Mutations in a minibinder against ClpS

The target was the ATP-dependent Clp protease adapter protein ClpS.

Target sequence: MHASSQIRLTFNQDHPAEHEDDSSGIAVQESKPALQAPPMYKVVLFNDDYTPMDFVVEVLETFFGMNRELATKIMLTVHTEGRAVCGVYTRDIAETKAMQVNQYARESQHPLLCEIEKDG

Starting binder sequence: QERGFYAGLLSREERRREARRLLRRALRFQRKLERYLAEHGGEKAERIAEEGRPQIKAAVYRKIRERYGLPYREIEELWEEVRQ

A model of the two together, with the target as the first chain:
């Protein structure tokens, strides 16, 4: 057999409704429509002139699991390009992350805005 | 706001004054970034700062062009002025 690790599988607790042993480490949800893979959503952070740099980095580390280097680079992208993608998730997860970020920002009295956008 | 939208609403001197304000803000952001990285950035701090400086400069030049319509040469004059 080919020695492909198949580590690039999409998992995320998909429920193959039928052939578990046939899944070969690929967790594919059965889908009625013949169209596409499950929709994914970008979580996007937007620039503003008031939210402190260190708060944006903290958000990226806390809610998106970034290390300091990546979080700082994404914060710079938000500043310089006006927006940046922080991650791509299933709809439920993306909505939860955006809600958590927005709630945390408001509790901290910052206008930082996080929204989701359909990916693709 | 784009394409020098304020150029017809503000004198050239008023546009230059606003451009200076934006350039000073960009420089303060750059200095804050450098201090932040010195305190928290670890081994990669210098590279992040080096890459960030031209990004910050380009972004503020673009904003000044879009809002105030000043030529790049004029923006460069103002940038050098605020850096001193």
């Amino acid at each position: 057999m080919h020695a492909s690790s198949q580590i690039r599988l999409t998992f995320n607790q998909d429920h193959p409704a039928e052939h578990e042993d046939d899944s070969s480490g690929i967790a594919v949800q059965e889908s009625k429509p013949a169209l596409q893979a499950p929709p994914m959503y970008k979580v996007v952070l937007f620039n503003d002139d008031y939210t402190p740099m260190d708060f944006v980095v903290e958000v990226l580390e806390t809610f998106f699991g970034m290390n300091r280097e990546l979080a700082t680079k994404i914060m710079l992208t938000v500043h310089t390009e006006g927006r940046a993608v922080c991650g791509v998730y299933t709809r439920d997860i993306a909505e939860t992350k955006a809600m958590q970020v927005n709630q945390y920002a408001r509790e901290s009295q910052h206008p930082l805005l996080c929204e989701i956008e359909k990916d693709g | 706001q784009e394409r020098g939208f304020y150029a017809g609403l503000l004198s050239r001197e008023e546009r230059r004054r606003e451009a200076r304000r934006l350039l000073r803000r960009a420089l303060r952001f750059q200095r804050k970034l450098e201090r932040y990285l010195a305190e928290h950035g670890g081994e990669k701090a210098e590279r992040i700062a080096e890459e960030g400086r031209p990004q910050i400069k380009a972004a503020v030049y673009r904003k000044i062009r879009e809002r105030y319509g000043l030529p790049y040469r004029e923006i460069e004059e103002l940038w050098e002025e605020v850096r001193q």

All structures and binding effects described here were computed with a model, not measured.

1. Consider R47W with A59L. Relative to the starting design, which was the first template, predicted affinity fell sharply. Both positions lay on binder helix 3, where R47 had formed a salt bridge with target E69, close to the like charge of target K73, and A59 had rested against target T80. The variant could not be placed reliably on ClpS. Added bulk or the lost charge may have been responsible, but neither mutation was tested alone.

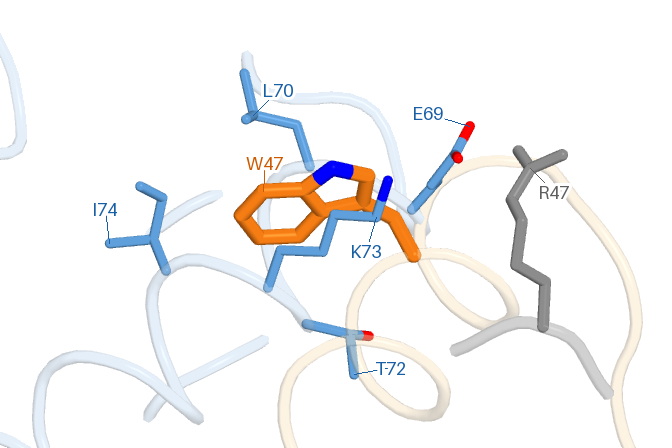
R47W laid onto the template's pose, with the old side chain in gray, the new one in orange, and target residues including E69 and K73 in blue. Throughout, dashed lines are the polar contacts of just the one model drawn; a bond that most other predictions lack is treated as absent in the text.

2. Here L33F raised predicted binding by a large margin. On binder helix 2, the leucine had reached only target M53, whereas the phenylalanine lay against target M53, M75 and L76. The larger ring probably covered this hydrophobic patch more fully. Elsewhere, binder E51 gained a salt bridge with target K73, binder Q55 met target L76 and hydrogen-bonded to target T80, and binder R62 lost its hydrogen bond to the T80 backbone. This variant became the template.

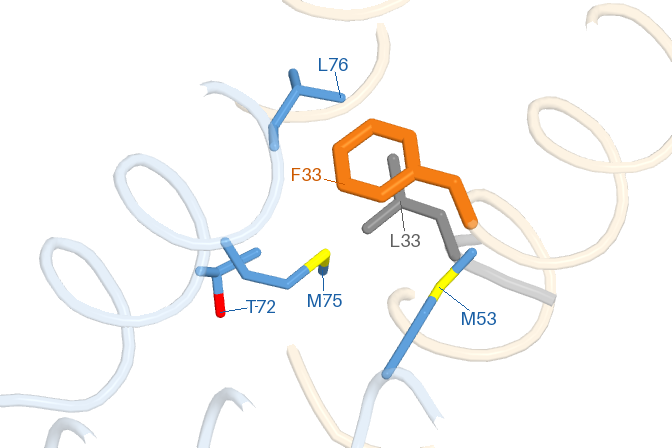
L33F beside target M53, T72, M75 and L76.

3. In silico, the affinity of the K32R and F33Q variant declined steeply relative to the template. Both helix 2 residues had touched target M53, with F33 also covering target M75 and L76, and the model found no convincing complex without them. A polar amide is a poor substitute for a ring among methionines and leucines, so F33Q was a plausible cause, although K32R may have contributed.

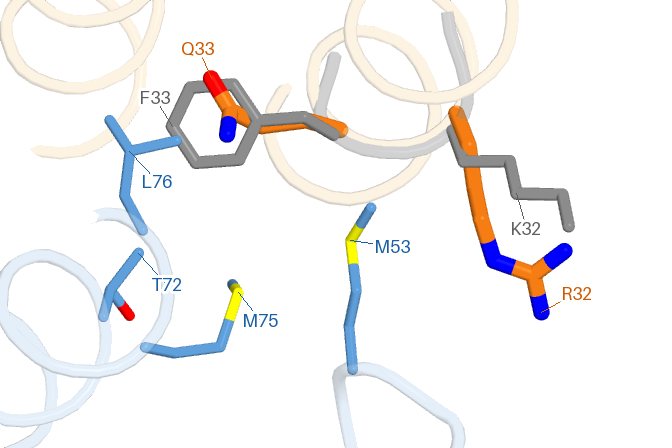
F33Q and K32R laid onto the template's pose, near target M53, T72, M75 and L76.

4. Owing to K44H and I56H, the modelled complex weakened greatly. On binder helix 3, K44 had lain along target E69 and formed a salt bridge with it, while I56 had packed against target L76. No dependable binding mode remained. Histidine is mostly uncharged at neutral pH yet more polar than isoleucine, so it may have suited neither position.

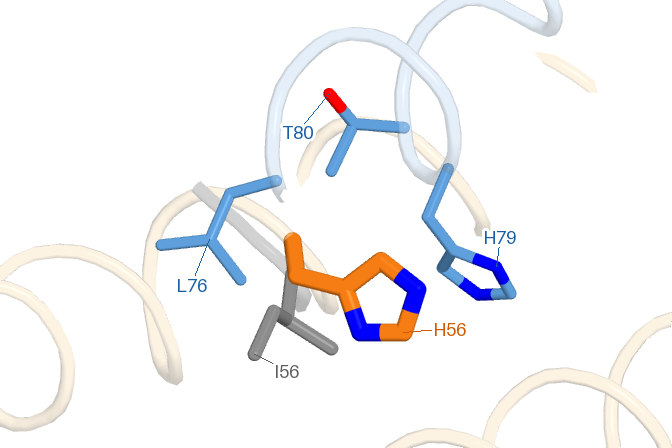
I56H with target L76, H79 and T80.

5. Consider G52D. Predicted affinity dropped far below the template's. This glycine on binder helix 3 had only grazed target L76, and with aspartate in its place the binder had no well-defined position on the target. A likely reading is that the helix passed too close to the hydrophobic surface to accommodate a charged side chain. A residue can matter even when it makes little contact.

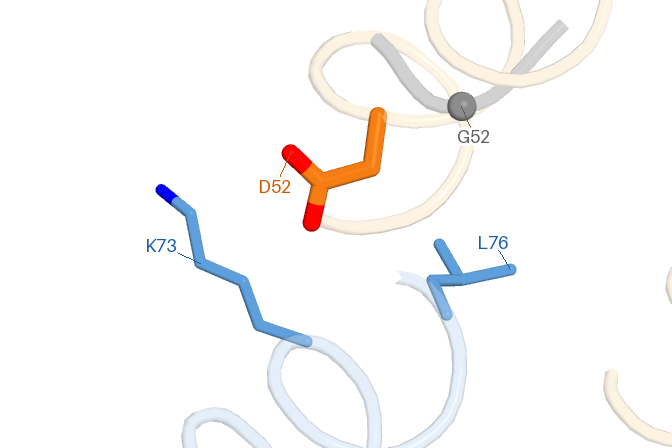
G52D next to target K73 and L76.

6. Here R47Q with R62F lowered predicted binding. These arginines on binder helix 3 had formed salt bridges, R47 with target E69 and R62 with target E81. Neither the glutamine nor the phenylalanine kept a consistent contact with ClpS. Giving up both charge pairs without a replacement probably explained the decline, though the share of each was unknown.

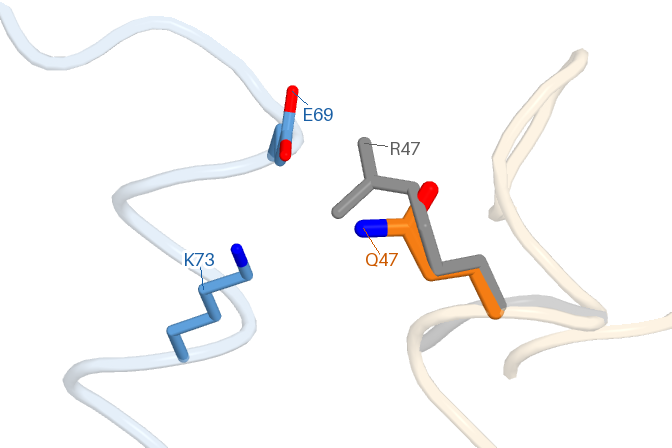
R47Q with target E69 and K73.

7. For the I48K and R62L variant, computed affinity declined sharply against the template. On binder helix 3, I48 had leaned on target E69 and R62 had paired with target E81. The variant gave no trustworthy bound structure. A lysine at 48 might have paired with target E69, but it also risked repulsion from target K73, and leucine at 62 could not keep the salt bridge.

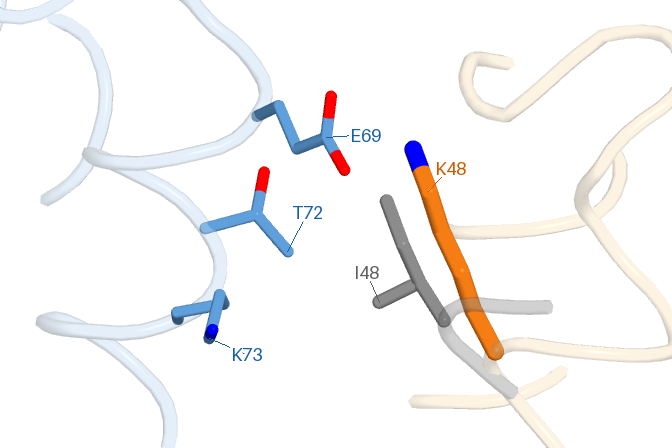
I48K among target E69, T72 and K73.

8. With F29Y and R47M, the predicted complex weakened. On binder helix 2, Y29 touched target M53, L76 and H79, just as the phenylalanine had. On helix 3, M47 merely brushed target E69, the arginine's former salt bridge partner, and binder Q55 lost its packing and hydrogen bond with target T80. The added hydroxyl, the lost polar contacts or both could have been responsible.

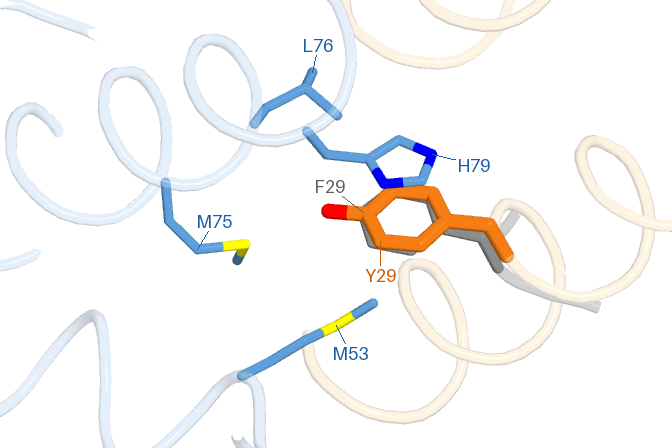
F29Y beside target M53, M75, L76 and H79.

9. Consider R25K with I48L. Relative to the template, predicted affinity was raised. On binder helix 2, R25 had hardly reached target D49, a loop residue, whereas K25 formed a salt bridge with it. On helix 3, L48 rested on target K73 where the isoleucine had met target E69, and binder E51 lost its bridge to K73. Both mutations preserved the side chain's chemical class, so the gain probably came from geometry at one or both sites. The pair joined L33F in the template.

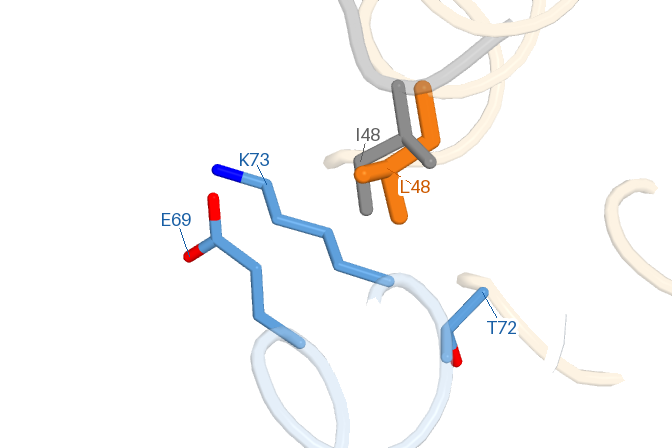
I48L with target E69, T72 and K73.

10. Here F33L with R47E lowered modelled binding. Binder F33 had covered target M53, T72, M75 and L76, of which the leucine kept only M53 and L76. Binder E47 put a negative charge near target E69 in place of a salt bridge. Other binder residues adjusted: L48 reached target E69, E51 paired again with target K73, and Q55 left target L76. Thinner packing and charge repulsion were both plausible costs.

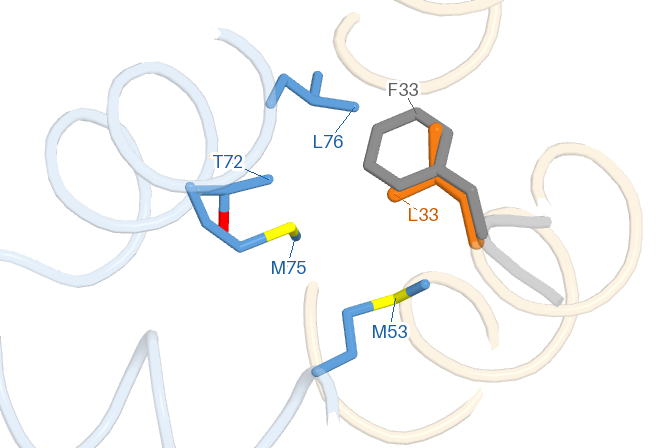
F33L against target M53, T72, M75 and L76.

11. In silico, the affinity of the K25R and Y36F variant was on par with the template's. On binder helix 2, R25 kept the salt bridge to target D49, while F36 kept the tyrosine's contacts with target M53, D54 and V57 and added M75. Binder K32 also settled against target M53, and binder E51 paired with target K73. The tyrosine hydroxyl appeared dispensable, but the extra contacts brought no net gain and the template was retained.

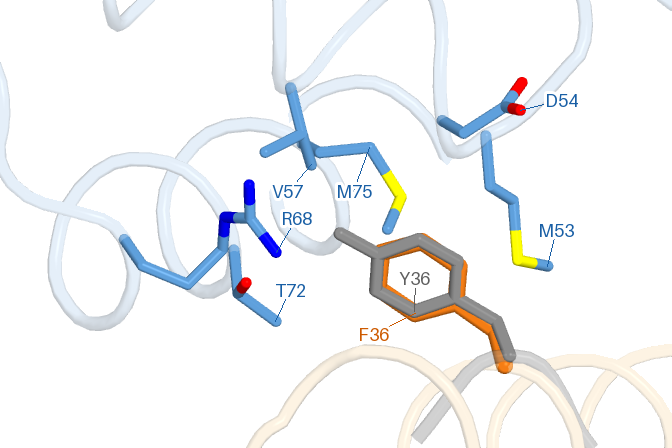
Y36F with target M53, D54, V57, R68, T72 and M75.

12. Owing to F29D, the computed complex weakened. The binder's aspartate touched and hydrogen-bonded to target H79, but gave up the ring's contacts with target M53 and L76. The bridge from binder K25 to target D49 also disappeared. Binder K32, Y36 and H40 gained packing with target M53, M75 and D54, respectively. Apparently neither this nor the new hydrogen bond made up for the lost hydrophobic coverage and charge pair.

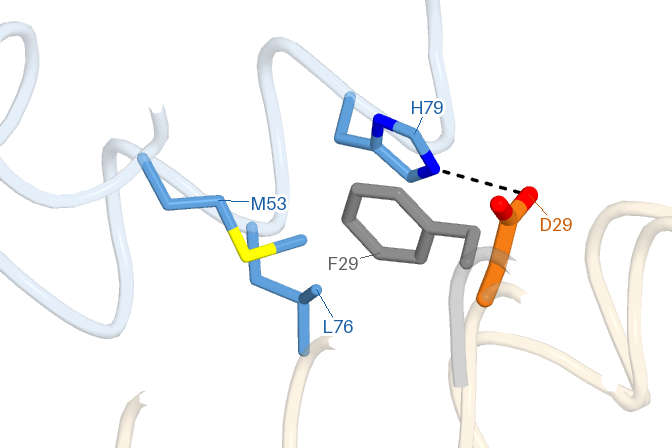
F29D near target M53, L76 and H79.

13. Consider K32F with I56H. Expected affinity was far lower than the template's. Binder K32 had only skimmed target M53, while binder I56 had sat against target L76, and the model could not settle on a placement for the variant. I56H had also been present in variant 4, which suggested a need for a hydrophobic residue at 56, although the mutation was never isolated.

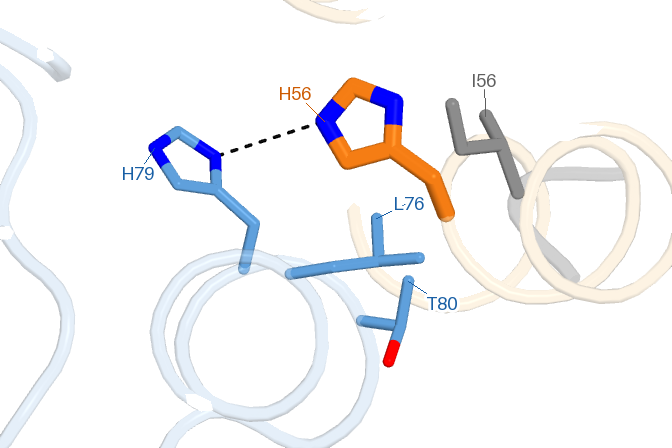
I56H beside target L76, H79 and T80.

14. Here F29Y, on its own, lowered predicted binding. The binder's tyrosine met the same target residues as the phenylalanine, M53, L76 and H79, so the contacts did not explain the result. One possibility is that the hydroxyl was costly to bury in mostly nonpolar surroundings, which would agree with the decline for aspartate at this position.

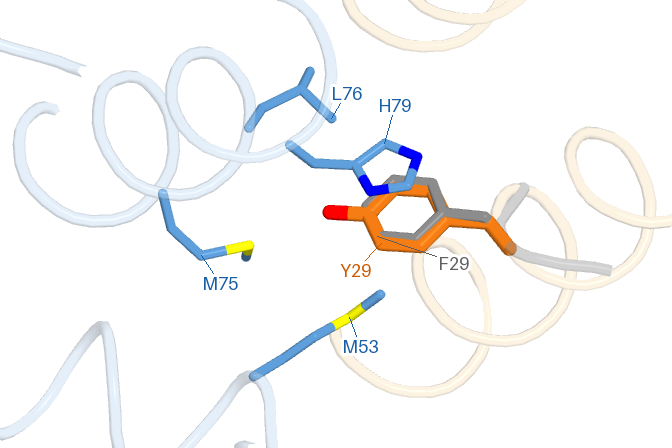
F29Y with target M53, M75, L76 and H79.

15. In silico, the affinity of the K32R and E43D variant fell far below the template's. Binder R32 packed against target M53 more fully than the lysine had, and binder loop position 43 made no lasting target contact before or after. Binder K25 lost its bridge to target D49. Binder E51 paired with target K73 but also approached the like charge of target E69, and binder Q55 hydrogen-bonded to target T77. These mixed changes did not readily account for so large a drop.

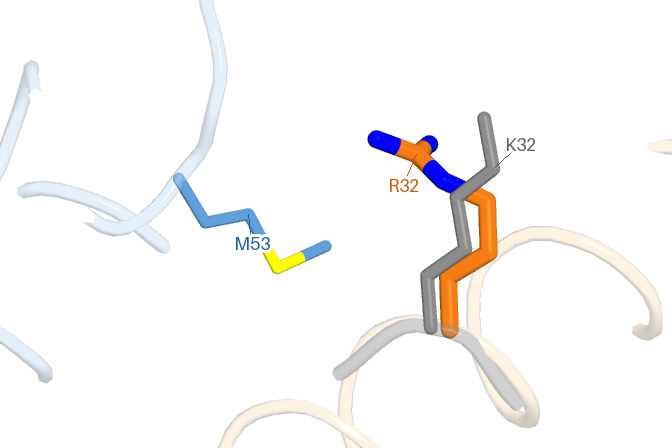
K32R next to target M53.

16. Owing to G41M with R47E, the modelled complex strengthened. At the end of binder helix 2, G41 had made no stable target contact, whereas methionine reached target R68 and E69, probably along the nonpolar parts of their side chains. Binder E47 had no regular partner, giving up the arginine's bridge to target E69 but also its proximity to the positive target K73. Binder F33 left target T72, and hydrogen bonds from binder H40 to target R68 and binder Q55 to target T80 were lost. The new packing seemed the likelier source of the gain, but no variant isolated it. Both mutations entered the template.

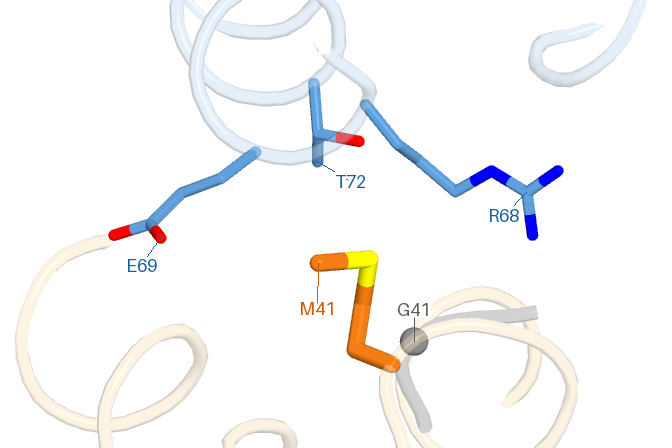
G41M with target R68, E69 and T72.

17. Consider F33K with R62H. Relative to the template, predicted affinity was greatly lowered. Binder F33 had covered target M53, M75 and L76, binder R62 had paired with target E81, and no reliable complex emerged once they were replaced. A charge facing the hydrophobic patch was probably costly, and histidine would be a poor partner for the glutamate.

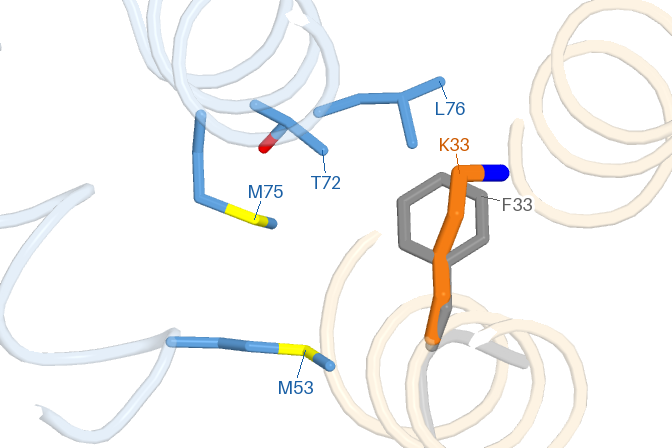
F33K beside target M53, T72, M75 and L76.

The best design overall was variant 16, which carried R25K, L33F, G41M, R47E and I48L. It was predicted to bind far better than the starting design, and its interface was modelled with confidence.

Final binder sequence: QERGFYAGLLSREERRREARRLLRKALRFQRKFERYLAEHMGEKAEELAEEGRPQIKAAVYRKIRERYGLPYREIEELWEEVRQ

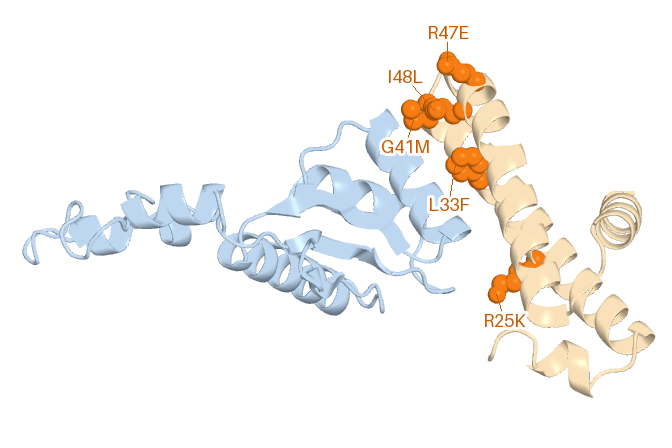
The whole final complex, with ClpS in pale blue, the binder in pale orange, and the side chains that differ from the start as orange spheres.

Above all, the predictions favored aromatic coverage of target M53, M75 and L76 from binder helix 2. Phenylalanine at 33 gave the only gain traceable to a single mutation, and phenylalanine at 29 did better than tyrosine or aspartate. Binder position 36, against target M53, D54 and V57, appeared to accept tyrosine or phenylalanine. On helix 3, the favored design kept G52 and the hydrophobic I56 by target L76, along with Q55, and the small A59 against target T80.

Around that core, the predictions favored complementary charges: lysine or arginine at binder position 25 for target D49, and binder K44, E51 and R62 for target E69, K73 and E81, respectively. None of these was tested alone. Nonpolar side chains also suited this charged rim, with binder M41 on target R68 and E69 and binder L48 on target K73, though each arrived with a second mutation. The salt bridge from binder position 47 was dispensable, at least alongside M41.

The predictions disfavored aspartate at binder position 52 and added polarity at 29. On the weaker evidence of paired mutations, they also argued against polar or charged residues at 33 and 56, lysine at 48, larger side chains at 32 and 59, and removing the positive charge at 44 or 62.